# Side-chain swaps in a minibinder against a nucleotidyltransferase domain protein

The target is a polymerase beta nucleotidyltransferase domain-containing protein from Oscillospiraceae: MDKNEVLSLAKKYAADVRESLNVQSVILYGSQAKGNPTENSDIDIAVIVDDVSGDYLDSVALLWKLSRKVNADIEPILLTAADSDSGFLHTVRETGIAV

The starting design is a 78-residue minibinder: HPKTKEEFYEEFKANAEKMIKRAKAEGKVSAKKADGLFEFLDQFLSNLKALIKSPLSPKGFEKKADKKMAVLERLINM

Folding the sequences together gives this model.
């Protein structure tokens, strides 16, 4: 799968997520964003929200349900304000591609 | 003999079910949360079962299952 196909899938996923959640941003990260994927690489997507209204488990389950509808290689994570000081979120924002 | 994707799948299922049941029995998660975790697990099992038919190697399959186990563990500890 080339980078243009990956970006198209990530943008479609981000659109579906925005219909269901109030997101701050959606970021493609990891090897796909860096341009060095292998044949078995996941499509790593960070979904960043200010706060989770309702049950956190329900929100995570929704992200995985939506990933299956778009492409099974999409692996979402849900990041909140609690993650704002993490080095991981900083890395995702520095190296990822906003969609 | 190296494990097959099917053997990794059955191990994932058994370990995930055991982890949720233990968390419920220990009071780490409520009965309602445990039910939600089992429904969430069903989504992971459906995804992994489809991956058995993919060209993914057994080691590649194990890696994907391990990532999903880590997600479940994080959800239990929240």
């Amino acid at each position: 799968m080339d980078k243009n196909e990956v970006l198209s899938l990530a943008k479609k996923y981000a659109a579906d997520v925005r219909e269901s959640l109030n997101v701050q941003s959606v970021i493609l990260y990891g090897s796909q964003a860096k341009g060095n994927p292998t044949e078995n690489s996941d499509i790593d997507i960070a979904v960043i929200v200010d706060d989770v209204s309702g049950d956190y488990l329900d929100s995570v389950a929704l992200l995985w349900k939506l990933s299956r509808k778009v492409n099974a290689d999409i692996e979402p994570i849900l990041l909140t304000a609690a993650d704002s000081d993490s080095g991981f979120l900083h890395t995702v924002r520095e190296t990822g591609i906003a969609v | 003999h190296p494990k097959t994707k099917e053997e990794f799948y059955e191990e994932f299922k058994a370990n995930a079910e055991k982890m949720i049941k233990r968390a419920k029995a220990e009071g780490k998660v409520s009965a309602k949360k445990a039910d939600g975790l089992f429904e969430f697990l069903d989504q992971f099992l459906s995804n992994l079962k489809a991956l058995i038919k993919s060209p993914l190697s057994p080691k590649g399959f194990e890696k994907k299952a391990d990532k999903k186990m880590a997600v479940l563990e994080r959800l239990i500890n929240m």

The site on the target has two parts. A helix presents a largely hydrophobic face made of Y56, L57, V60, A61 and W64, followed by the basic K65 and R68. Nearby, loops and strands form a polar patch holding N40, S41 and the acidic D42, D44, D73 and E75. The binder meets this surface mainly with its second and third helices.

Nothing here has been measured: all structures and all changes in binding are computed. Each mutant is built on the incumbent, the best design so far, and compared with it. Swaps always refer to binder residues.

## The hydrophobic face

What does F40G/K64M do, with a swap in each of the binder's second and third helices? Predicted affinity decreases. In the starting design, binder F40 lies against target L57, V60, A61 and W64, while binder K64 forms a salt bridge with target D42. Glycine removes the ring and methionine removes the charge, so either could be responsible. The mutant cannot be placed reliably on the target.

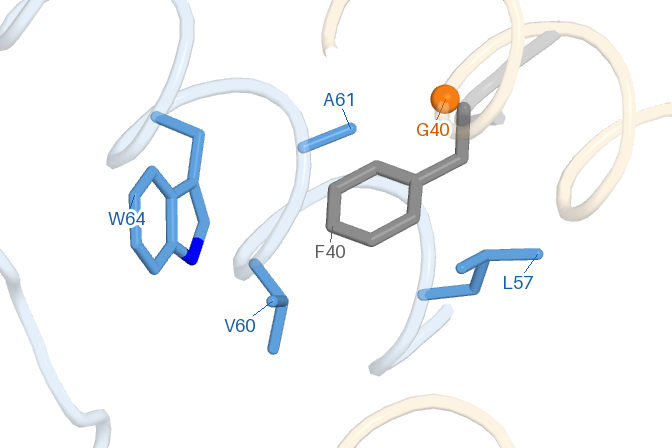
F40G, laid onto the earlier design's pose, with the old side chain in gray, the new residue in orange and target L57, V60, A61 and W64 in blue. Here and below, any dashes link polar atoms that lie close in one sampled model; some don't hold up in repeat predictions, and the text doesn't count them.

And F40Y, which keeps the ring and adds a hydroxyl? It too is predicted to bind worse. No dependable pose emerges, so the new contacts are unknown, but the nonpolar surface around target V60 and W64 may suit neither the extra length nor the polarity.

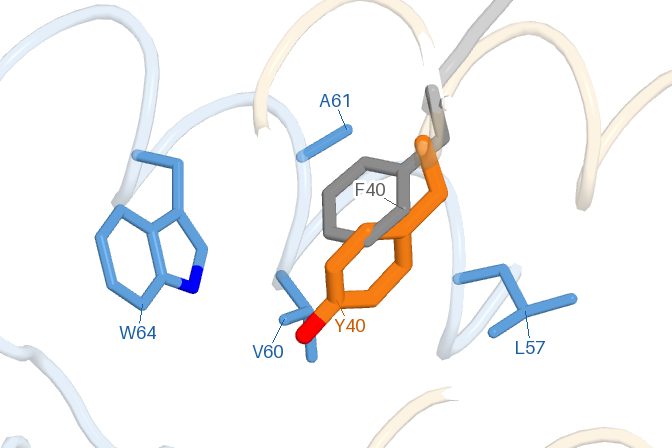
F40Y beside target L57, V60, A61 and W64.

How does L56S/L75D fare, changing a loop and the third helix? It ranks worse, and its position on the target is uncertain. In the incumbent, binder L56 touches target N40, and binder L75 covers target Y56, L57 and V60. A carboxylate is probably costly against those hydrophobic residues, although the loop swap may contribute too.

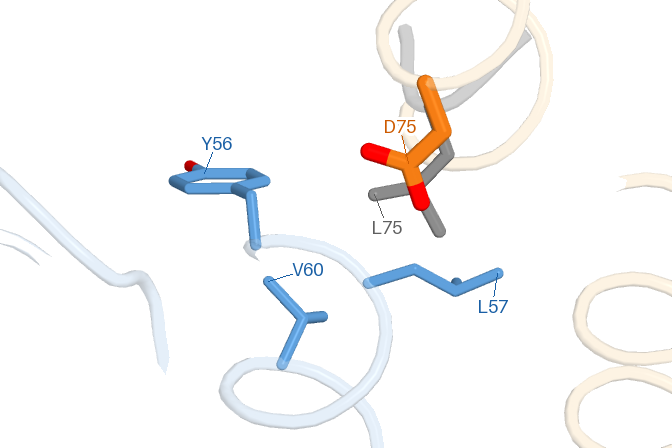
L75D, laid onto the earlier design's pose, with target Y56, L57 and V60.

## The acidic patch

What follows from K64H/M78I, in the third helix and at the chain's end? Predicted binding is essentially unchanged, and the starting design stays. Histidine gives up the salt bridge to target D42 but rests against it and hydrogen-bonds to target E75. Isoleucine touches target Y56 as methionine does. Elsewhere, binder S57 gains hydrogen bonds to target N40, and binder F40 loses touch with target L57. The gains and losses may cancel.

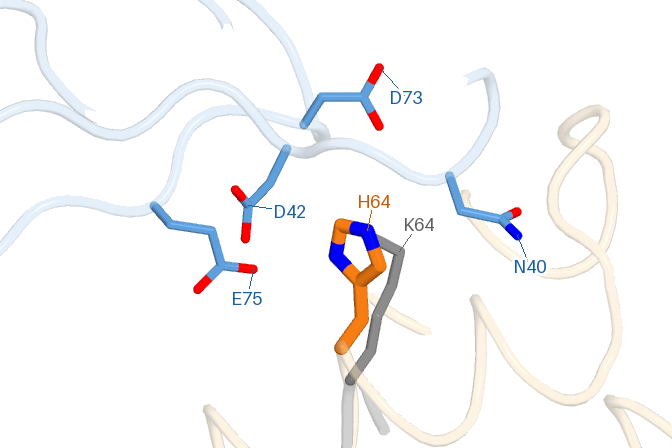
K64H with target N40, D42, D73 and E75.

What about K64R, one positive side chain for another? Predicted affinity increases greatly, and this mutant becomes the incumbent. Where lysine pairs with target D42, arginine lies against D42, forms a salt bridge with target D73 and hydrogen-bonds to the target backbone at N40 and S41. Binder S57 also gains a backbone hydrogen bond with target N40. The likely advantage is the broad guanidinium group, which keeps the charge while reaching several acceptors at once.

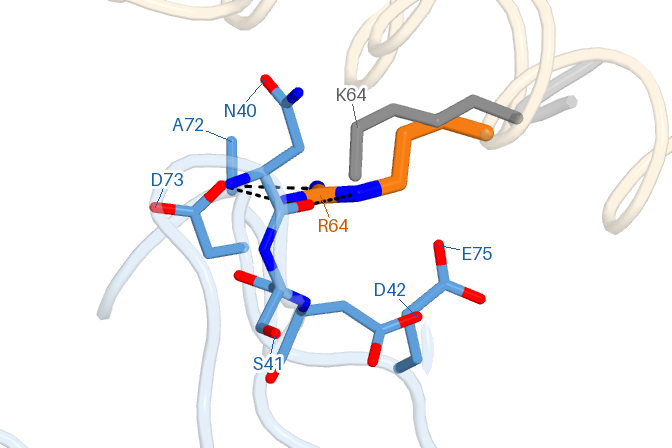
K64R among target N40, S41, D42, A72, D73 and E75.

With binder R64 in place, what is the effect of K68T/M78V, again in the third helix and at the terminus? Predicted binding is sharply reduced. In the incumbent, binder K68 lies along target W64 and pairs with target E75, while binder M78 touches target Y56. Threonine has neither the reach nor the charge of lysine, a plausible cause. However, the mutant has no trustworthy pose, and the share due to valine cannot be separated.

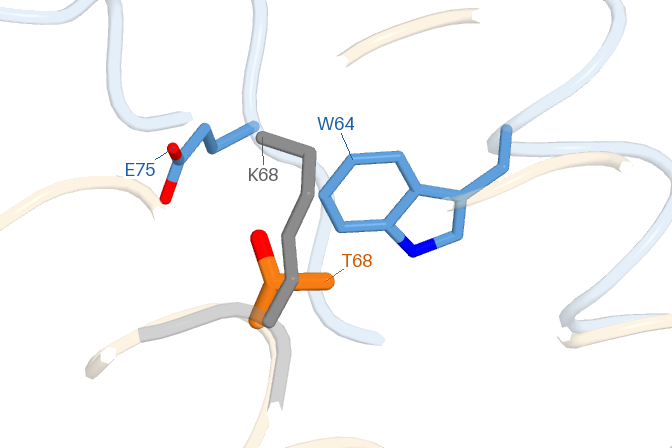
K68T with target W64 and E75.

## Along the target's helix

Does N47Q, which lengthens a second-helix amide by one carbon, make a difference? It is predicted to impair binding. Asparagine only grazes target W64, S67, R68 and A72. Glutamine presses against W64 and R68 and hydrogen-bonds to S67 and the W64 backbone, and binder L75 gains contact with target V60. These added contacts do not explain the decline.

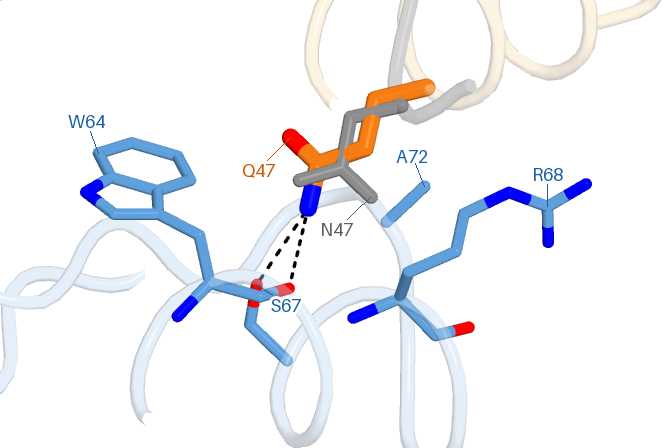
N47Q with target W64, S67, R68 and A72.

What happens with Q43L/S46D, about a turn apart on the same helix? The mutant is predicted to bind better, and both swaps are carried forward. Leucine keeps glutamine's contact with target K65 and adds target A61. Aspartate replaces serine's hydrogen bonding to target R68 with packing and a salt bridge. Both the wider nonpolar cover and the charge pairing could help, and neither swap is tested alone.

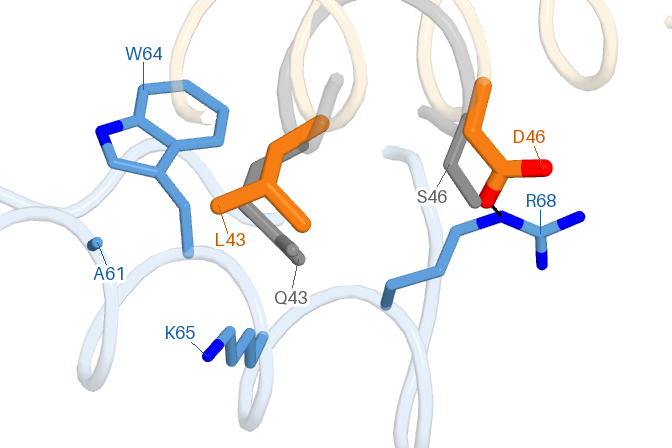
Q43L/S46D with target A61, W64, K65 and R68.

Where does F40L rank, exchanging the aromatic ring for a branched aliphatic side chain? It ranks better and takes over as the incumbent. Leucine retains target V60, A61 and W64 but no longer reaches target L57. Binder L75 also loses that residue, while binder L43 gains target W64. Perhaps the smaller hydrophobe lets its neighbor settle against the tryptophan.

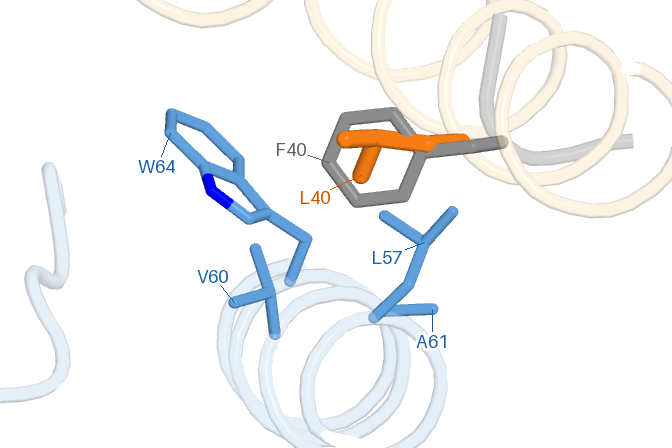
F40L with target L57, V60, A61 and W64.

Does the charge removed by K32Q, early in the second helix, matter? Predicted affinity stays about level, and the swap is not kept. Lysine only brushes target D55, and glutamine makes no lasting contact, so this position seems to contribute little.

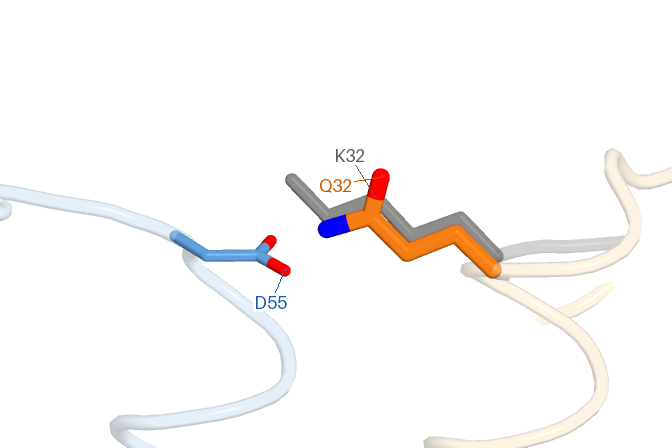
K32Q near target D55.

What comes of D46Y, an aromatic ring in place of the acid? It ranks about the same, so aspartate stays. Tyrosine loses the salt bridge but still leans on target R68. Binder L43 now touches that arginine too, and binder N47 touches target W64. The added packing may offset the lost charge pair.

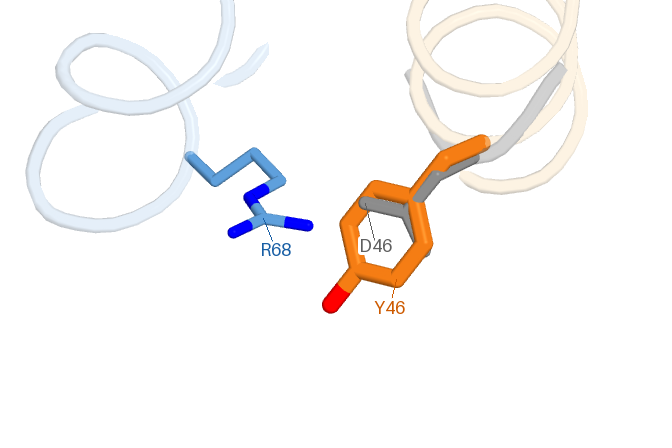
D46Y beside target R68.

How does L40Y compare with the incumbent? It is predicted to bind far worse. Tyrosine contacts target V60, A61 and W64 just as leucine does, but binder L43 loses target W64 and binder L75 regains target L57. This reverses the neighboring changes seen with F40L and suggests that the bulky, polar-tipped ring disturbs the fit around it.

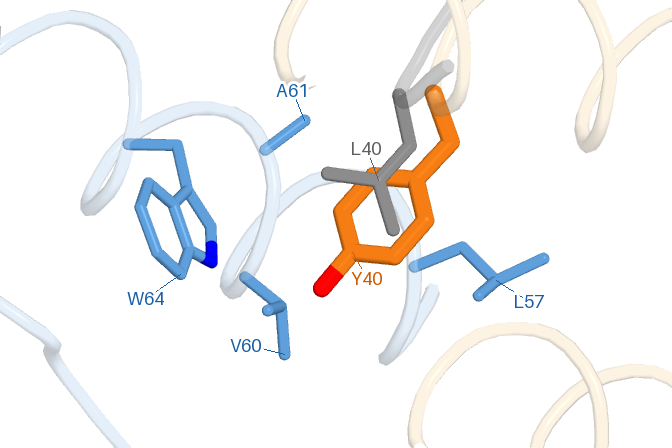
L40Y with target L57, V60, A61 and W64.

What does the long, charged side chain of N47R bring? Predicted affinity decreases. In this incumbent, asparagine hydrogen-bonds to the backbone of target A72. Arginine bonds to target S67 and the target backbone at W64, A72 and I74, and lies against W64 and A72. Farther off, binder R74 pairs with target D83, and binder L75 gains target L57 and V60. Yet binder L43, D46 and L51 lose their packing against target W64, R68 and A72, respectively. Making room for arginine may cost more than its bonds return.

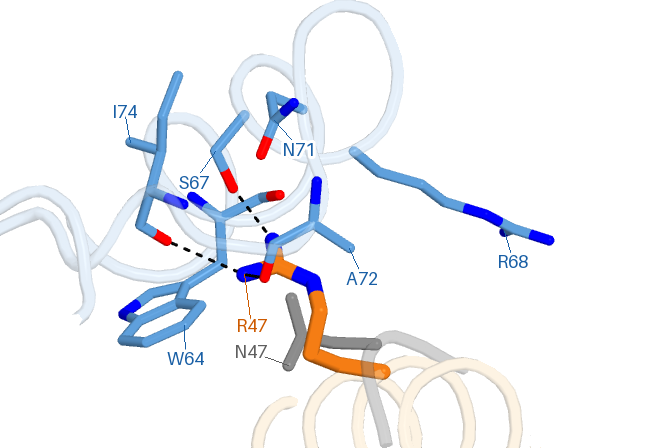
N47R among target W64, S67, R68, N71, A72 and I74.

And G36W, which puts the largest side chain on a second-helix glycine? Predicted binding is reduced. Glycine scarcely meets target L57, whereas tryptophan covers target L57, V60 and A61 and hydrogen-bonds to target D58 and the L57 backbone. Meanwhile binder L37, L40 and L43 lose target L57, V60 and W64, respectively. The ring appears to compete with leucines that already serve this surface.

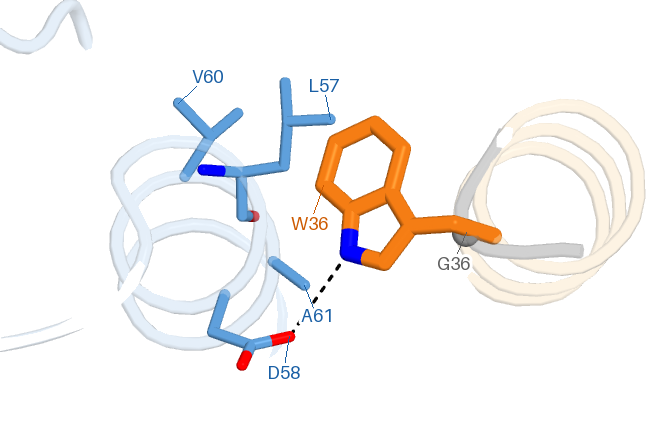
G36W with target L57, D58, V60 and A61.

## Around target W64 and R68

What is the result of L40K, a flexible chain with a positive tip? Predicted affinity decreases steeply. Of leucine's contacts, lysine keeps target V60 and loses A61 and W64. It adds a hydrogen bond to the backbone of target L57, which binder L75 also touches again. That is probably poor compensation for losing packing and bringing a charge onto a nonpolar face.

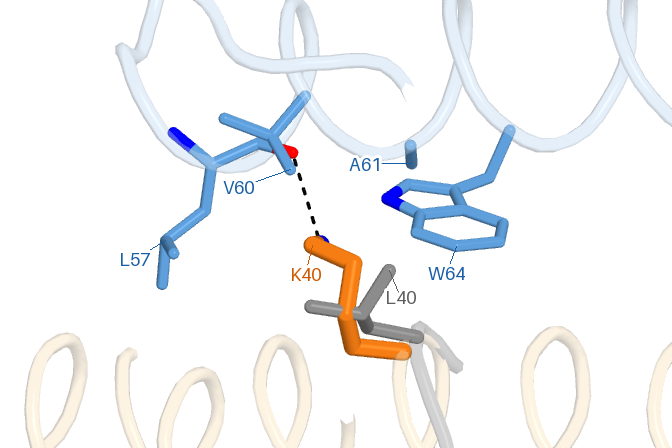
L40K with target L57, V60, A61 and W64.

How about the opposite charge, together with a loop swap, in L40D/L56T? This mutant ranks far worse. Aspartate trades leucine's packing for a hydrogen bond to target W64, threonine lets go of target N40, and the binder shifts. Binder L37 loses target L57, and binder L43 loses target A61 and K65. New contacts join binder E39, F44 and the L43 backbone to target L57, E75 and R68, respectively. Given L40K, the charge at position 40 is a likely cause, but the loop swap cannot be excluded.

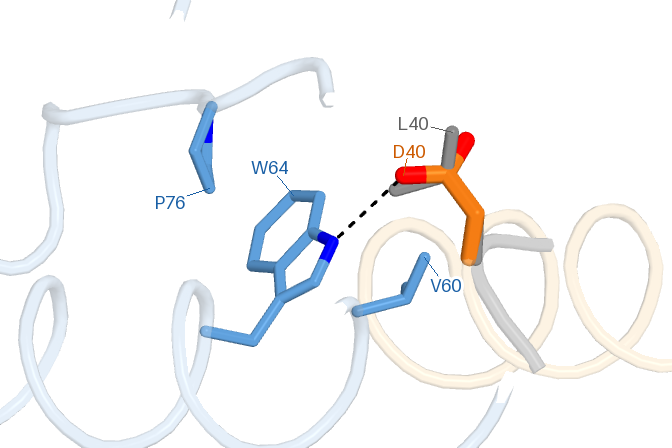
L40D, with the old binder laid onto the new pose, beside target V60, W64 and P76.

Does D46W, with its larger ring, behave differently from D46Y? Predicted binding is again about unchanged, and the incumbent holds. Tryptophan rests on target R68 without aspartate's salt bridge, while binder L40, L43 and N47 gain target L57, R68 and W64, respectively. Aromatic rings can interact favorably with arginine, which may be why they can stand in for the acid.

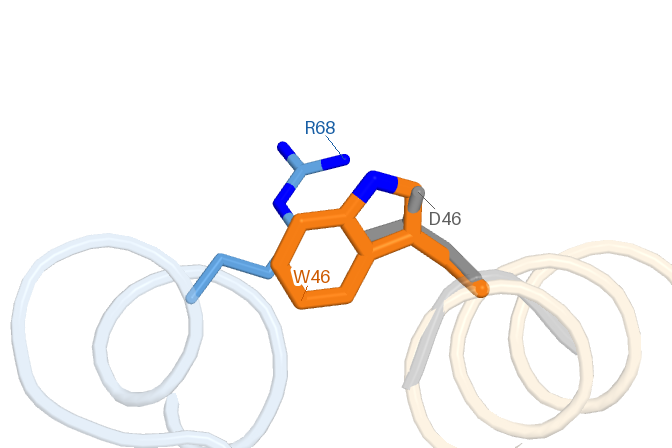
D46W beside target R68.

What does a positive charge do in L43R? The mutant ranks roughly level with the incumbent and is not adopted. Arginine keeps leucine's contacts with target A61 and K65 but loses target W64. Binder N47 picks up that tryptophan, binder K67 pairs with target E75, and binder L75 regains target L57. Arginine's aliphatic stem may do much of leucine's work.

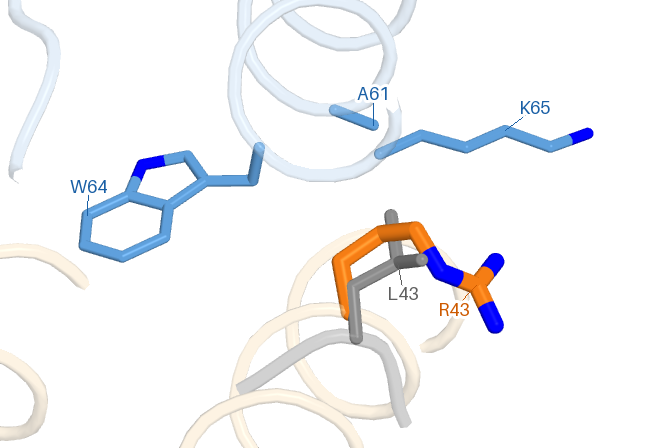
L43R with target A61, W64 and K65.

## The whole interface

The best design overall carries F40L/Q43L/S46D/K64R, has a confidently modelled interface and is predicted to bind far better than the start: HPKTKEEFYEEFKANAEKMIKRAKAEGKVSAKKADGLFELLDLFLDNLKALIKSPLSPKGFEKRADKKMAVLERLINM

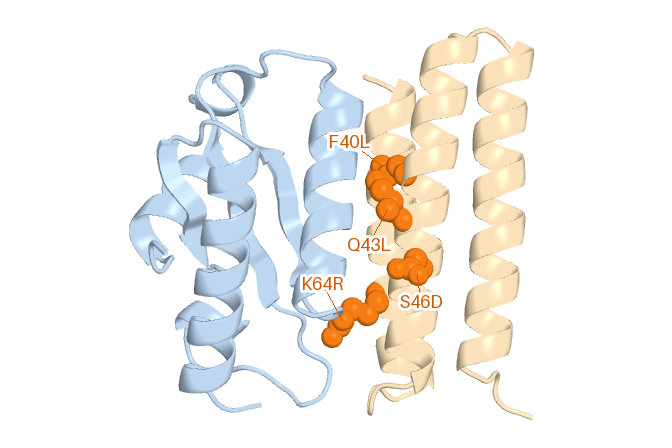
The final complex, with the target in pale blue, the binder in pale orange and the side chains of F40L/Q43L/S46D/K64R as orange spheres.

So what does this target want? On its hydrophobic face, the predictions favor nonpolar cover, supplied by binder L37, L40, L43, F44, L75 and M78. Binder position 40 is particularly selective: leucine ranks above phenylalanine, and tyrosine and lysine rank far below leucine. Mutants with glycine or aspartate there also fall, though each carries another swap.

At the acidic patch, the predictions strongly favor arginine at binder position 64, where it engages both a carboxylate and the loop backbone. Binder K67 and K68 add salt bridges. Near target K65 and R68 there is more freedom: leucine and arginine rank alike at binder position 43, as do aspartate, tyrosine and tryptophan at 46.

Binder K68 and L75 look worth keeping, although the evidence comes from paired swaps. The predictions also favor leaving binder G36 and N47 small. The larger side chains tried there make more contacts yet lower predicted affinity, so bulk added only to touch more of the target is best avoided.